Researcher: The target is a bacterial cupin domain-containing protein.

Target sequence: MEYSLIHKINKQKIEGKVFIKDAIDATGTEISFNSLAPKAEQPYFHIHKKNEETYIILKGYGYFQVDGNCFEIKEGSVIRVAPSGIRGIKNNSDETMIYIVIQSKENSLEEHTTDDGERVSFDPKW

Starting minibinder: NEPEEAALKNIKQNSGSYLRQDYPPDAVQYAEASVEFGKRRGYSPEMIAKMEEAQRLVEEEVARRQ

In silico complex, binder last:
């Protein structure tokens, strides 16, 4: 399957956690849309055994913490957490915080530059 | 108070999301973690009871689906 597409994010409530890996048949990452109610915090700290996580804040502001190192986060903040990092997140805003979490196996990126990319001549179909 | 109400709302939003996506164990685990969080934070007995009721409703819905 060359690609897959869902529009469910546009139709779903911006509440709770929404997994999209199965909907798009992703094999290299697990991607979720996540939310925290106004002034709420995730009710646990956690780690992963193998996978790293990248958090991308889309709406709201608050705090993020890794191994006791606490810092502010806001719309546009991007946080990478190594598997063993004890992480937590808190919404300190008066609105629902919305963020993306991308989980992938640590050290799985074959190329971290544009070297894996290749230009292809093709006619647009729009 | 505001933090306690936020925690209760957060249970309903997140466990509900897990249920809508058919992740029953995650829904229960989230509710359980939230109640434990409230107890550890010293939330009022009244609020703990509300959070435990929310947990019970999640567990009932999961059992109903089996």
């Amino acid at each position: 399957m060359e690609y897959s597409l869902i529009h469910k994010i546009n139709k779903q409530k911006i509440e709770g956690k929404v997994f999209i890996k199965d909907a798009i048949d992703a094999t290299g990452t697990e991607i979720s849309f996540n939310s925290l109610a106004p002034k709420a915090e995730q009710p646990y700290f956690h780690i992963h055994k193998k996978n790293e996580e990248t958090y991308i804040i889309l709406k709201g502001y608050g705090y993020f913490q890794v191994d006791g190192n606490c810092f502010e986060i806001k719309e546009g903040s991007v946080i990478r957490v190594a598997p063993s990092g004890i992480r937590g997140i808190k919404n300190n805003s008066d609105e629902t915080m919305i963020y993306i979490v991308i989980q992938s196996k640590e050290n799985s990126l074959e190329e971290h530059t544009t070297d894996d990319g290749e230009r292809v001549s093709f006619d647009p179909k729009w | 108070n505001e933090p306690e109400e936020a925690a209760l709302k957060n249970i309903k939003q997140n466990s509900g999301s897990y249920l809508r996506q058919d992740y029953p164990p995650d829904a229960v685990q989230y509710a359980e973690a939230s109640v434990e969080f409230g107890k550890r934070r010293g939330y009022s007995p009244e609020m703990i009871a509300k959070m435990e009721e929310a947990q019970r409703l999640v567990e009932e819905e999961v059992a109903r689906r089996q």

Modeller: All the structures and binding outcomes here are computed predictions, not measurements.

Researcher: What does the first trial, A6→P/Q21→M, do to the binder?

Modeller: Predicted affinity decreases sharply. In the starting template, A6 rests against the target's K39 and A40, and Q21 hydrogen-bonds to the backbone of target K17 and F19. Proline can disrupt a helix and methionine cannot make those bonds, so either could be responsible. The variant cannot be placed reliably on the target.

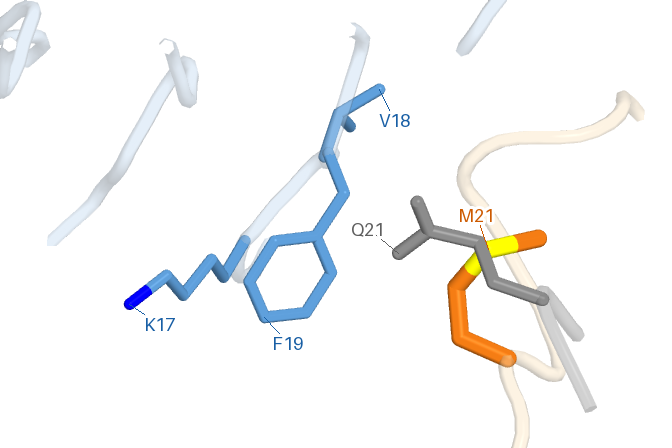
Q21→M near target K17, V18 and F19, with the variant laid onto the earlier design's pose, the old side chain gray, the new one orange and target residues blue. In every panel, a dashed line is a polar contact in that particular model; the discussion ignores those that don't recur across predictions.

Researcher: And S17→R/Y30→F?

Modeller: This pair is expected to hurt. The binder's small S17 hydrogen-bonds to the backbone of target K17, where arginine may be too bulky. Y30, on helix 2, lies against target P43 and Y44. With the new pose uncertain, I cannot single out either mutation.

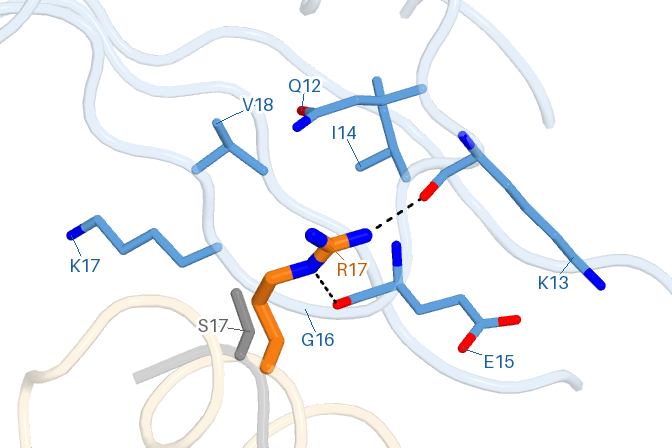
S17→R beside the target stretch from Q12 to V18.

Researcher: How about K9→H/Y30→M?

Modeller: The predicted effect is negative. The binder's K9 touches target A37, and methionine removes the ring that met target P43 and Y44. Losing that flat surface may matter, but again there is no dependable pose.

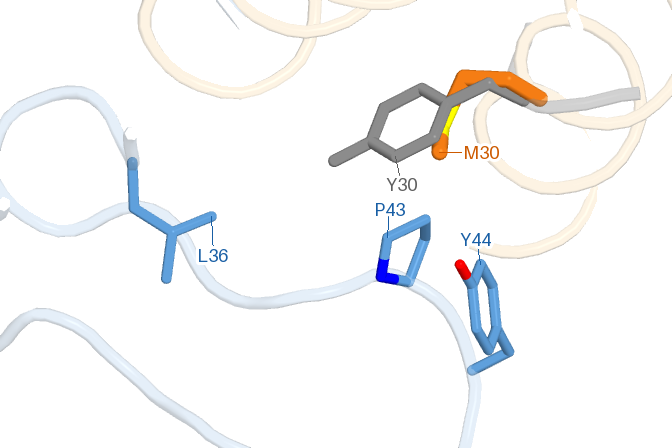
Y30→M with target L36, P43 and Y44.

Researcher: What comes of A33→I/R41→L?

Modeller: It is expected to be a much weaker binder. A33 only grazes target P43 and Y44, while the binder's R41 forms a salt bridge with target E41. Leucine cannot pair with that charge, a plausible cost, though the pose is unresolved and isoleucine may contribute.

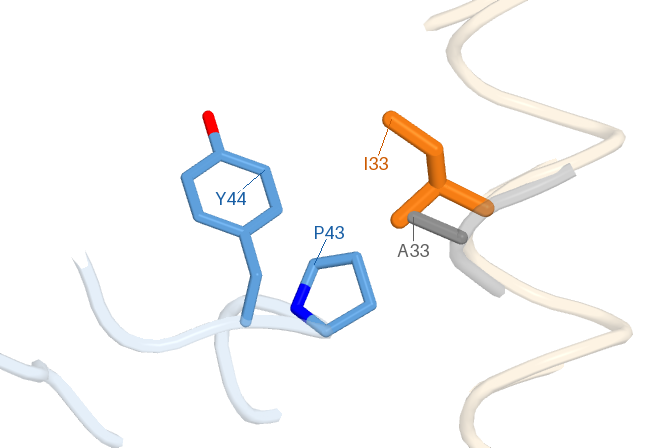
A33→I next to target P43 and Y44.

Researcher: What about N14→W?

Modeller: Predicted affinity increases greatly. Asparagine, on helix 1, touched only target G16. Tryptophan also reaches target K17, N34, L36 and Q42, and hydrogen-bonds to the backbone of S35. Its broad ring seems to fill unused space while offering an NH donor. The binder's Y30 also gains a hydrogen bond to target Q42, although A6 and N10 lose touch with target K39 and A40, respectively. This becomes the template.

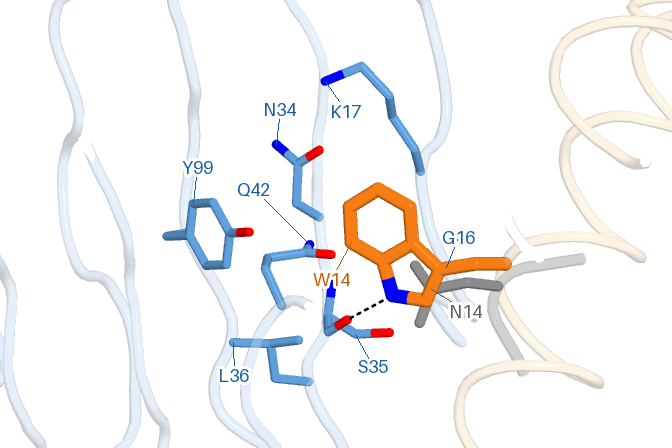
N14→W among target G16, K17, N34, S35, L36, Q42 and Y99.

Researcher: How does P3→E/A6→G fare?

Modeller: It is expected to help. P3 had no consistent contact, and glutamate lands near the like-charged target E41. Glycine merely skims target A40, which alanine lay against. Neither change explains the gain, but the binder's N10 now meets target L36 and its A33 meets P43, suggesting a small resettling. Both mutations join the template.

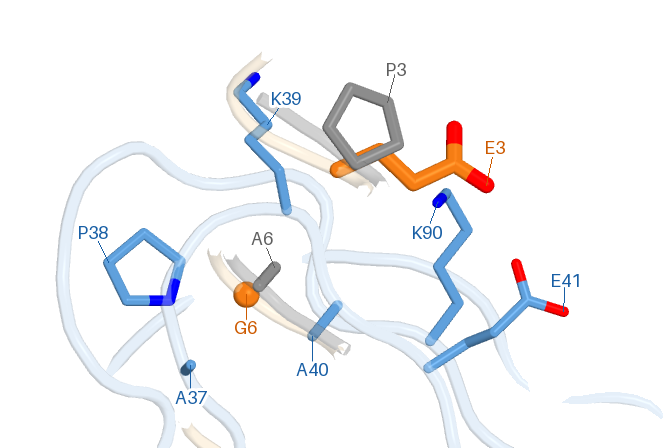
P3→E/A6→G near target A37 to E41 and K90.

Researcher: And Y30→F by itself?

Modeller: That is expected to reduce affinity. Phenylalanine stays against target P43 and Y44 but loses the contact and hydrogen bond with Q42. The binder's E3 gains a salt bridge to target K90, apparently not enough to compensate. Since the mutation removes only the hydroxyl, I infer that this group matters.

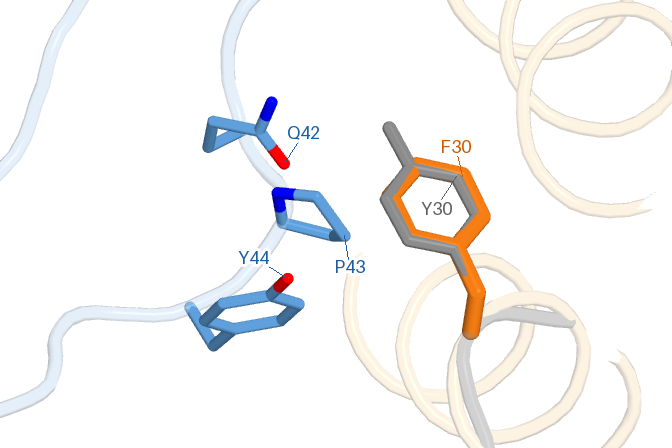
Y30→F with target Q42, P43 and Y44.

Researcher: What happens with E2→P/A54→V?

Modeller: The predicted effect is positive. Binder position 2 touches target K39 before and after, while position 54, on helix 3, makes no lasting target contact either way. E3 moves away from target E41 to pair with K90, and N10 regains target A40. Proline might steady the start of helix 1 and valine the binder's fold, but their shares are unknown. The template takes both.

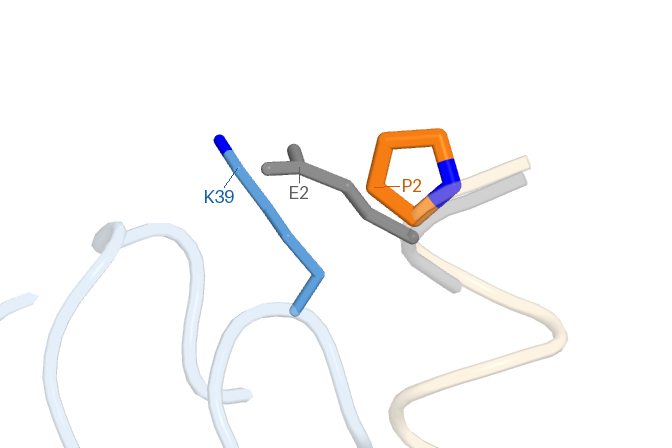
E2→P beside target K39.

Researcher: What does P2→Y/Q21→F give?

Modeller: Predicted affinity decreases. Tyrosine only brushes target K39, which proline sat against, and the binder's E3 leaves target K90 for the vicinity of E41. Phenylalanine touches target V18 and F19 but gives up glutamine's backbone hydrogen bonds. As with methionine earlier, that exposed strand edge may miss a polar partner, though neither mutation was tested alone.

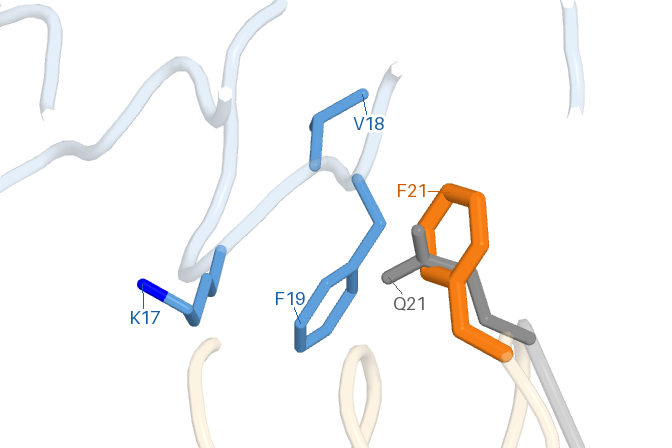
Q21→F against target K17, V18 and F19.

Researcher: And S34→R/F37→W on helix 2?

Modeller: The pair is expected to hurt badly. Serine hardly reached target P43, whereas arginine lies against it and hydrogen-bonds to the E41 backbone. Tryptophan keeps phenylalanine's contacts with target E41 and P43, adds Y44 and F45, and hydrogen-bonds to E41. These contacts do not explain the loss, though crowding is possible.

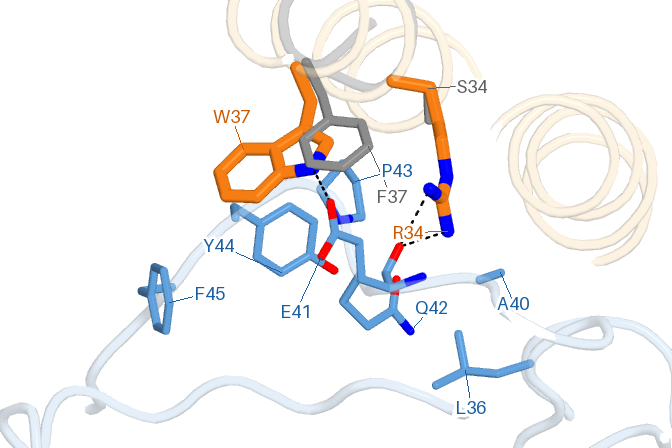
S34→R/F37→W near target L36 and A40 to F45.

Researcher: How about K9→A/W14→H?

Modeller: This is expected to be a far weaker binder. Alanine largely lets go of target A37. Histidine retains target G16 and the S35 backbone bond, but loses tryptophan's reach to K17, N34 and Q42. The binder's Y18 also loses target K17, and Y30 its bond to Q42. The smaller ring probably leaves the site underfilled, though the lysine's removal may add to the damage.

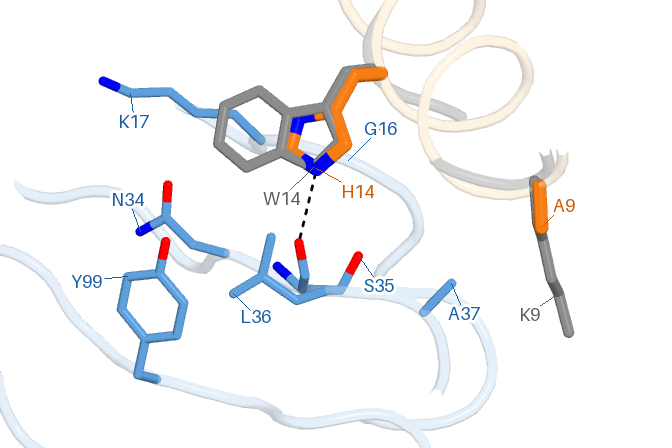
K9→A/W14→H with target G16, K17, N34 to A37 and Y99.

Researcher: What does A33→V do?

Modeller: Predicted affinity is essentially unchanged. Valine settles against target P43 and Y44, which alanine only grazed. The extra contact appears tolerated without being useful, so the template keeps alanine.

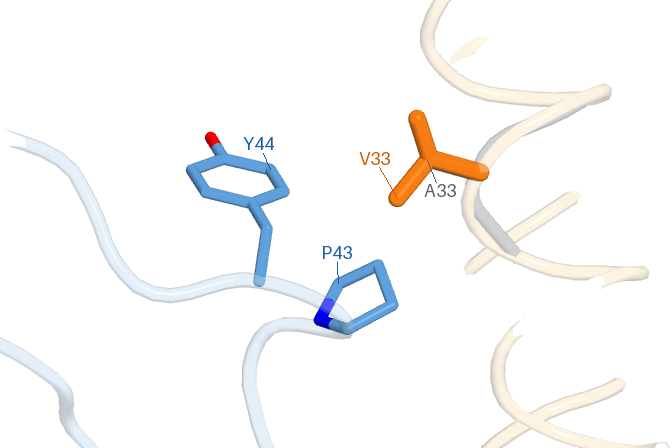
A33→V beside target P43 and Y44.

Researcher: And Q13→H/Y30→I?

Modeller: These mutations are expected to reduce affinity. Histidine touches target E15 just as glutamine did. Isoleucine keeps target P43 and Y44 but loses Q42, hydrogen bond included. That echoes Y30→F and makes position 30 the likelier cause.

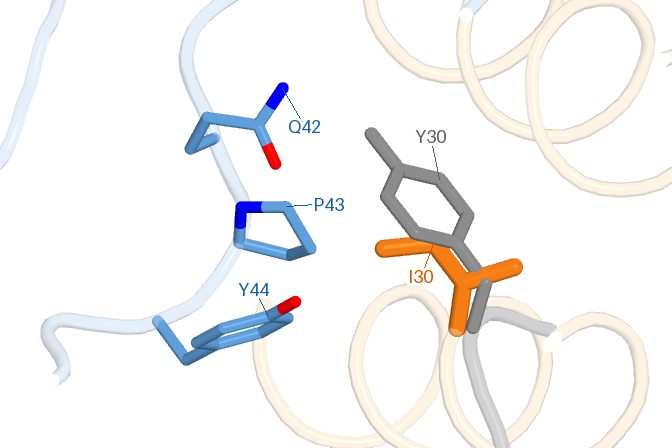
Y30→I with target Q42, P43 and Y44.

Researcher: What is the outcome for P2→E/W14→H?

Modeller: The predicted effect is negative. Glutamate still touches target K39 but sits near the negatively charged target D94. Histidine again keeps the S35 backbone bond while losing target K17, N34 and Q42. Both histidine variants suggest that the bond cannot replace tryptophan's broad surface, although charge repulsion may contribute here.

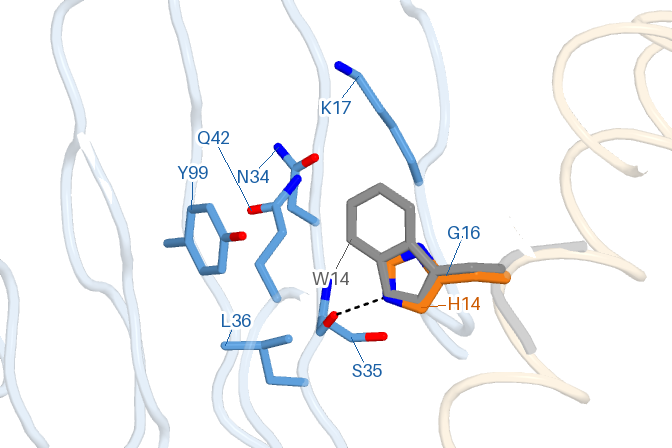
W14→H among target G16, K17, N34, S35, L36, Q42 and Y99.

Researcher: What about Y18→V?

Modeller: Predicted affinity decreases steeply. The binder's tyrosine lies against target K17 and F19, whereas valine scarcely reaches K17 and misses F19. Covering the lysine's hydrocarbon chain and the neighbouring ring probably takes a large side chain, and valine is also less suited to a helix.

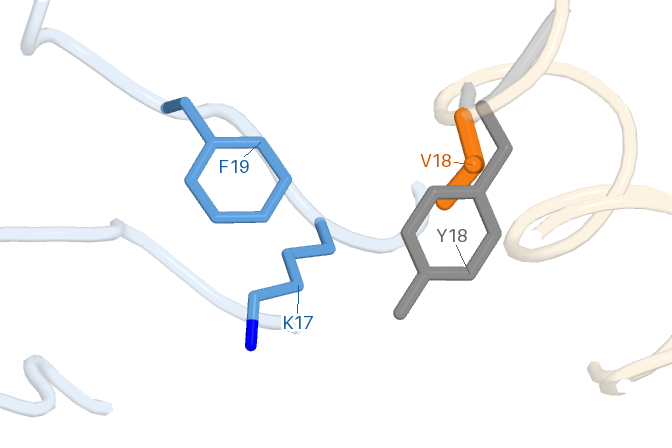
Y18→V next to target K17 and F19.

Researcher: And N10→Y/Q13→S?

Modeller: That is expected to hurt a great deal. Asparagine hydrogen-bonds to the backbone of target A37 and touches A40. Tyrosine trades these for target L36, Q42 and P43, and the binder's Y30 loses its bond to Q42. Serine still touches target E15, which gains a salt bridge from binder R20. The lost hydrogen bonds are the likelier cause, though the mutations are not separated.

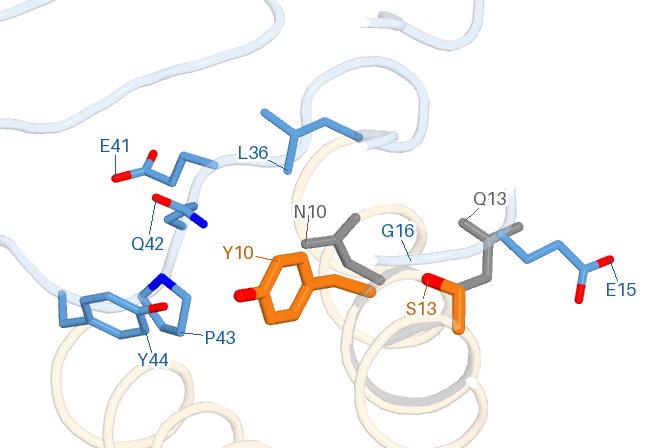
N10→Y/Q13→S near target E15, G16, L36 and E41 to Y44.

Researcher: How does S17→L fare?

Modeller: It is expected to be a weaker binder. Leucine remains against target G16 and K17 but cannot make serine's hydrogen bond to the K17 backbone. Together with the earlier arginine variant, this suggests the position suits a small polar side chain.

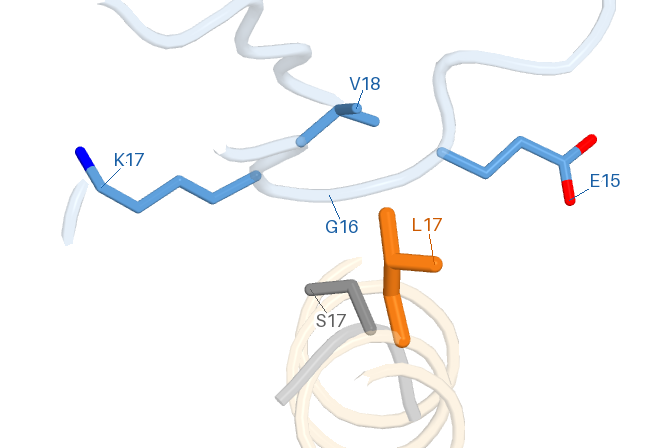
S17→L beside target E15, G16, K17 and V18.

Researcher: Which design comes out best overall?

Modeller: The template carrying E2→P/P3→E/A6→G/N14→W/A54→V. It is expected to be a much stronger binder than the starting design, and its interface is predicted with confidence.

Final sequence: NPEEEGALKNIKQWSGSYLRQDYPPDAVQYAEASVEFGKRRGYSPEMIAKMEEVQRLVEEEVARRQ

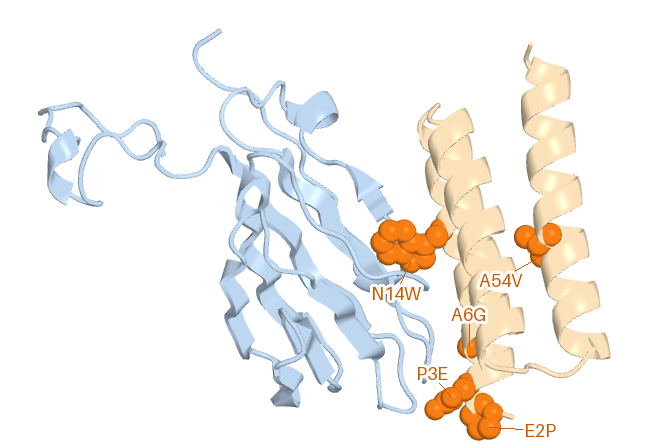
The final complex, with the target pale blue, the binder pale orange and side chains that differ from the start as orange spheres.

Researcher: So what does this target want from a binder?

Modeller: The predictions favor large aromatics at binder positions 14, 18 and 30. Tryptophan at 14 spans target G16, K17, N34 and Q42 while bonding to the S35 backbone. Tyrosine at 18 covers target K17 and F19, and tyrosine at 30 lies on P43 and Y44 while its hydroxyl engages Q42.

Around these, they favor polar side chains that bond to the target's backbone: serine at 17 for K17, glutamine at 21 for K17 and F19, and asparagine at 10 for A37. Only serine's role was tested alone. The best design also keeps F37 against target E41 and P43, and pairs R41 with target E41 and E3 with target K90. P2, G6 and V54 arrived in paired mutations, so their individual value is uncertain.

The predictions argue against shrinking the aromatics, removing the Y30 hydroxyl or replacing the backbone-bonding residues with hydrophobic ones. More contact is not enough by itself: valine at 33 brings no predicted gain, and enlarging 34 and 37 together is expected to reduce affinity severely.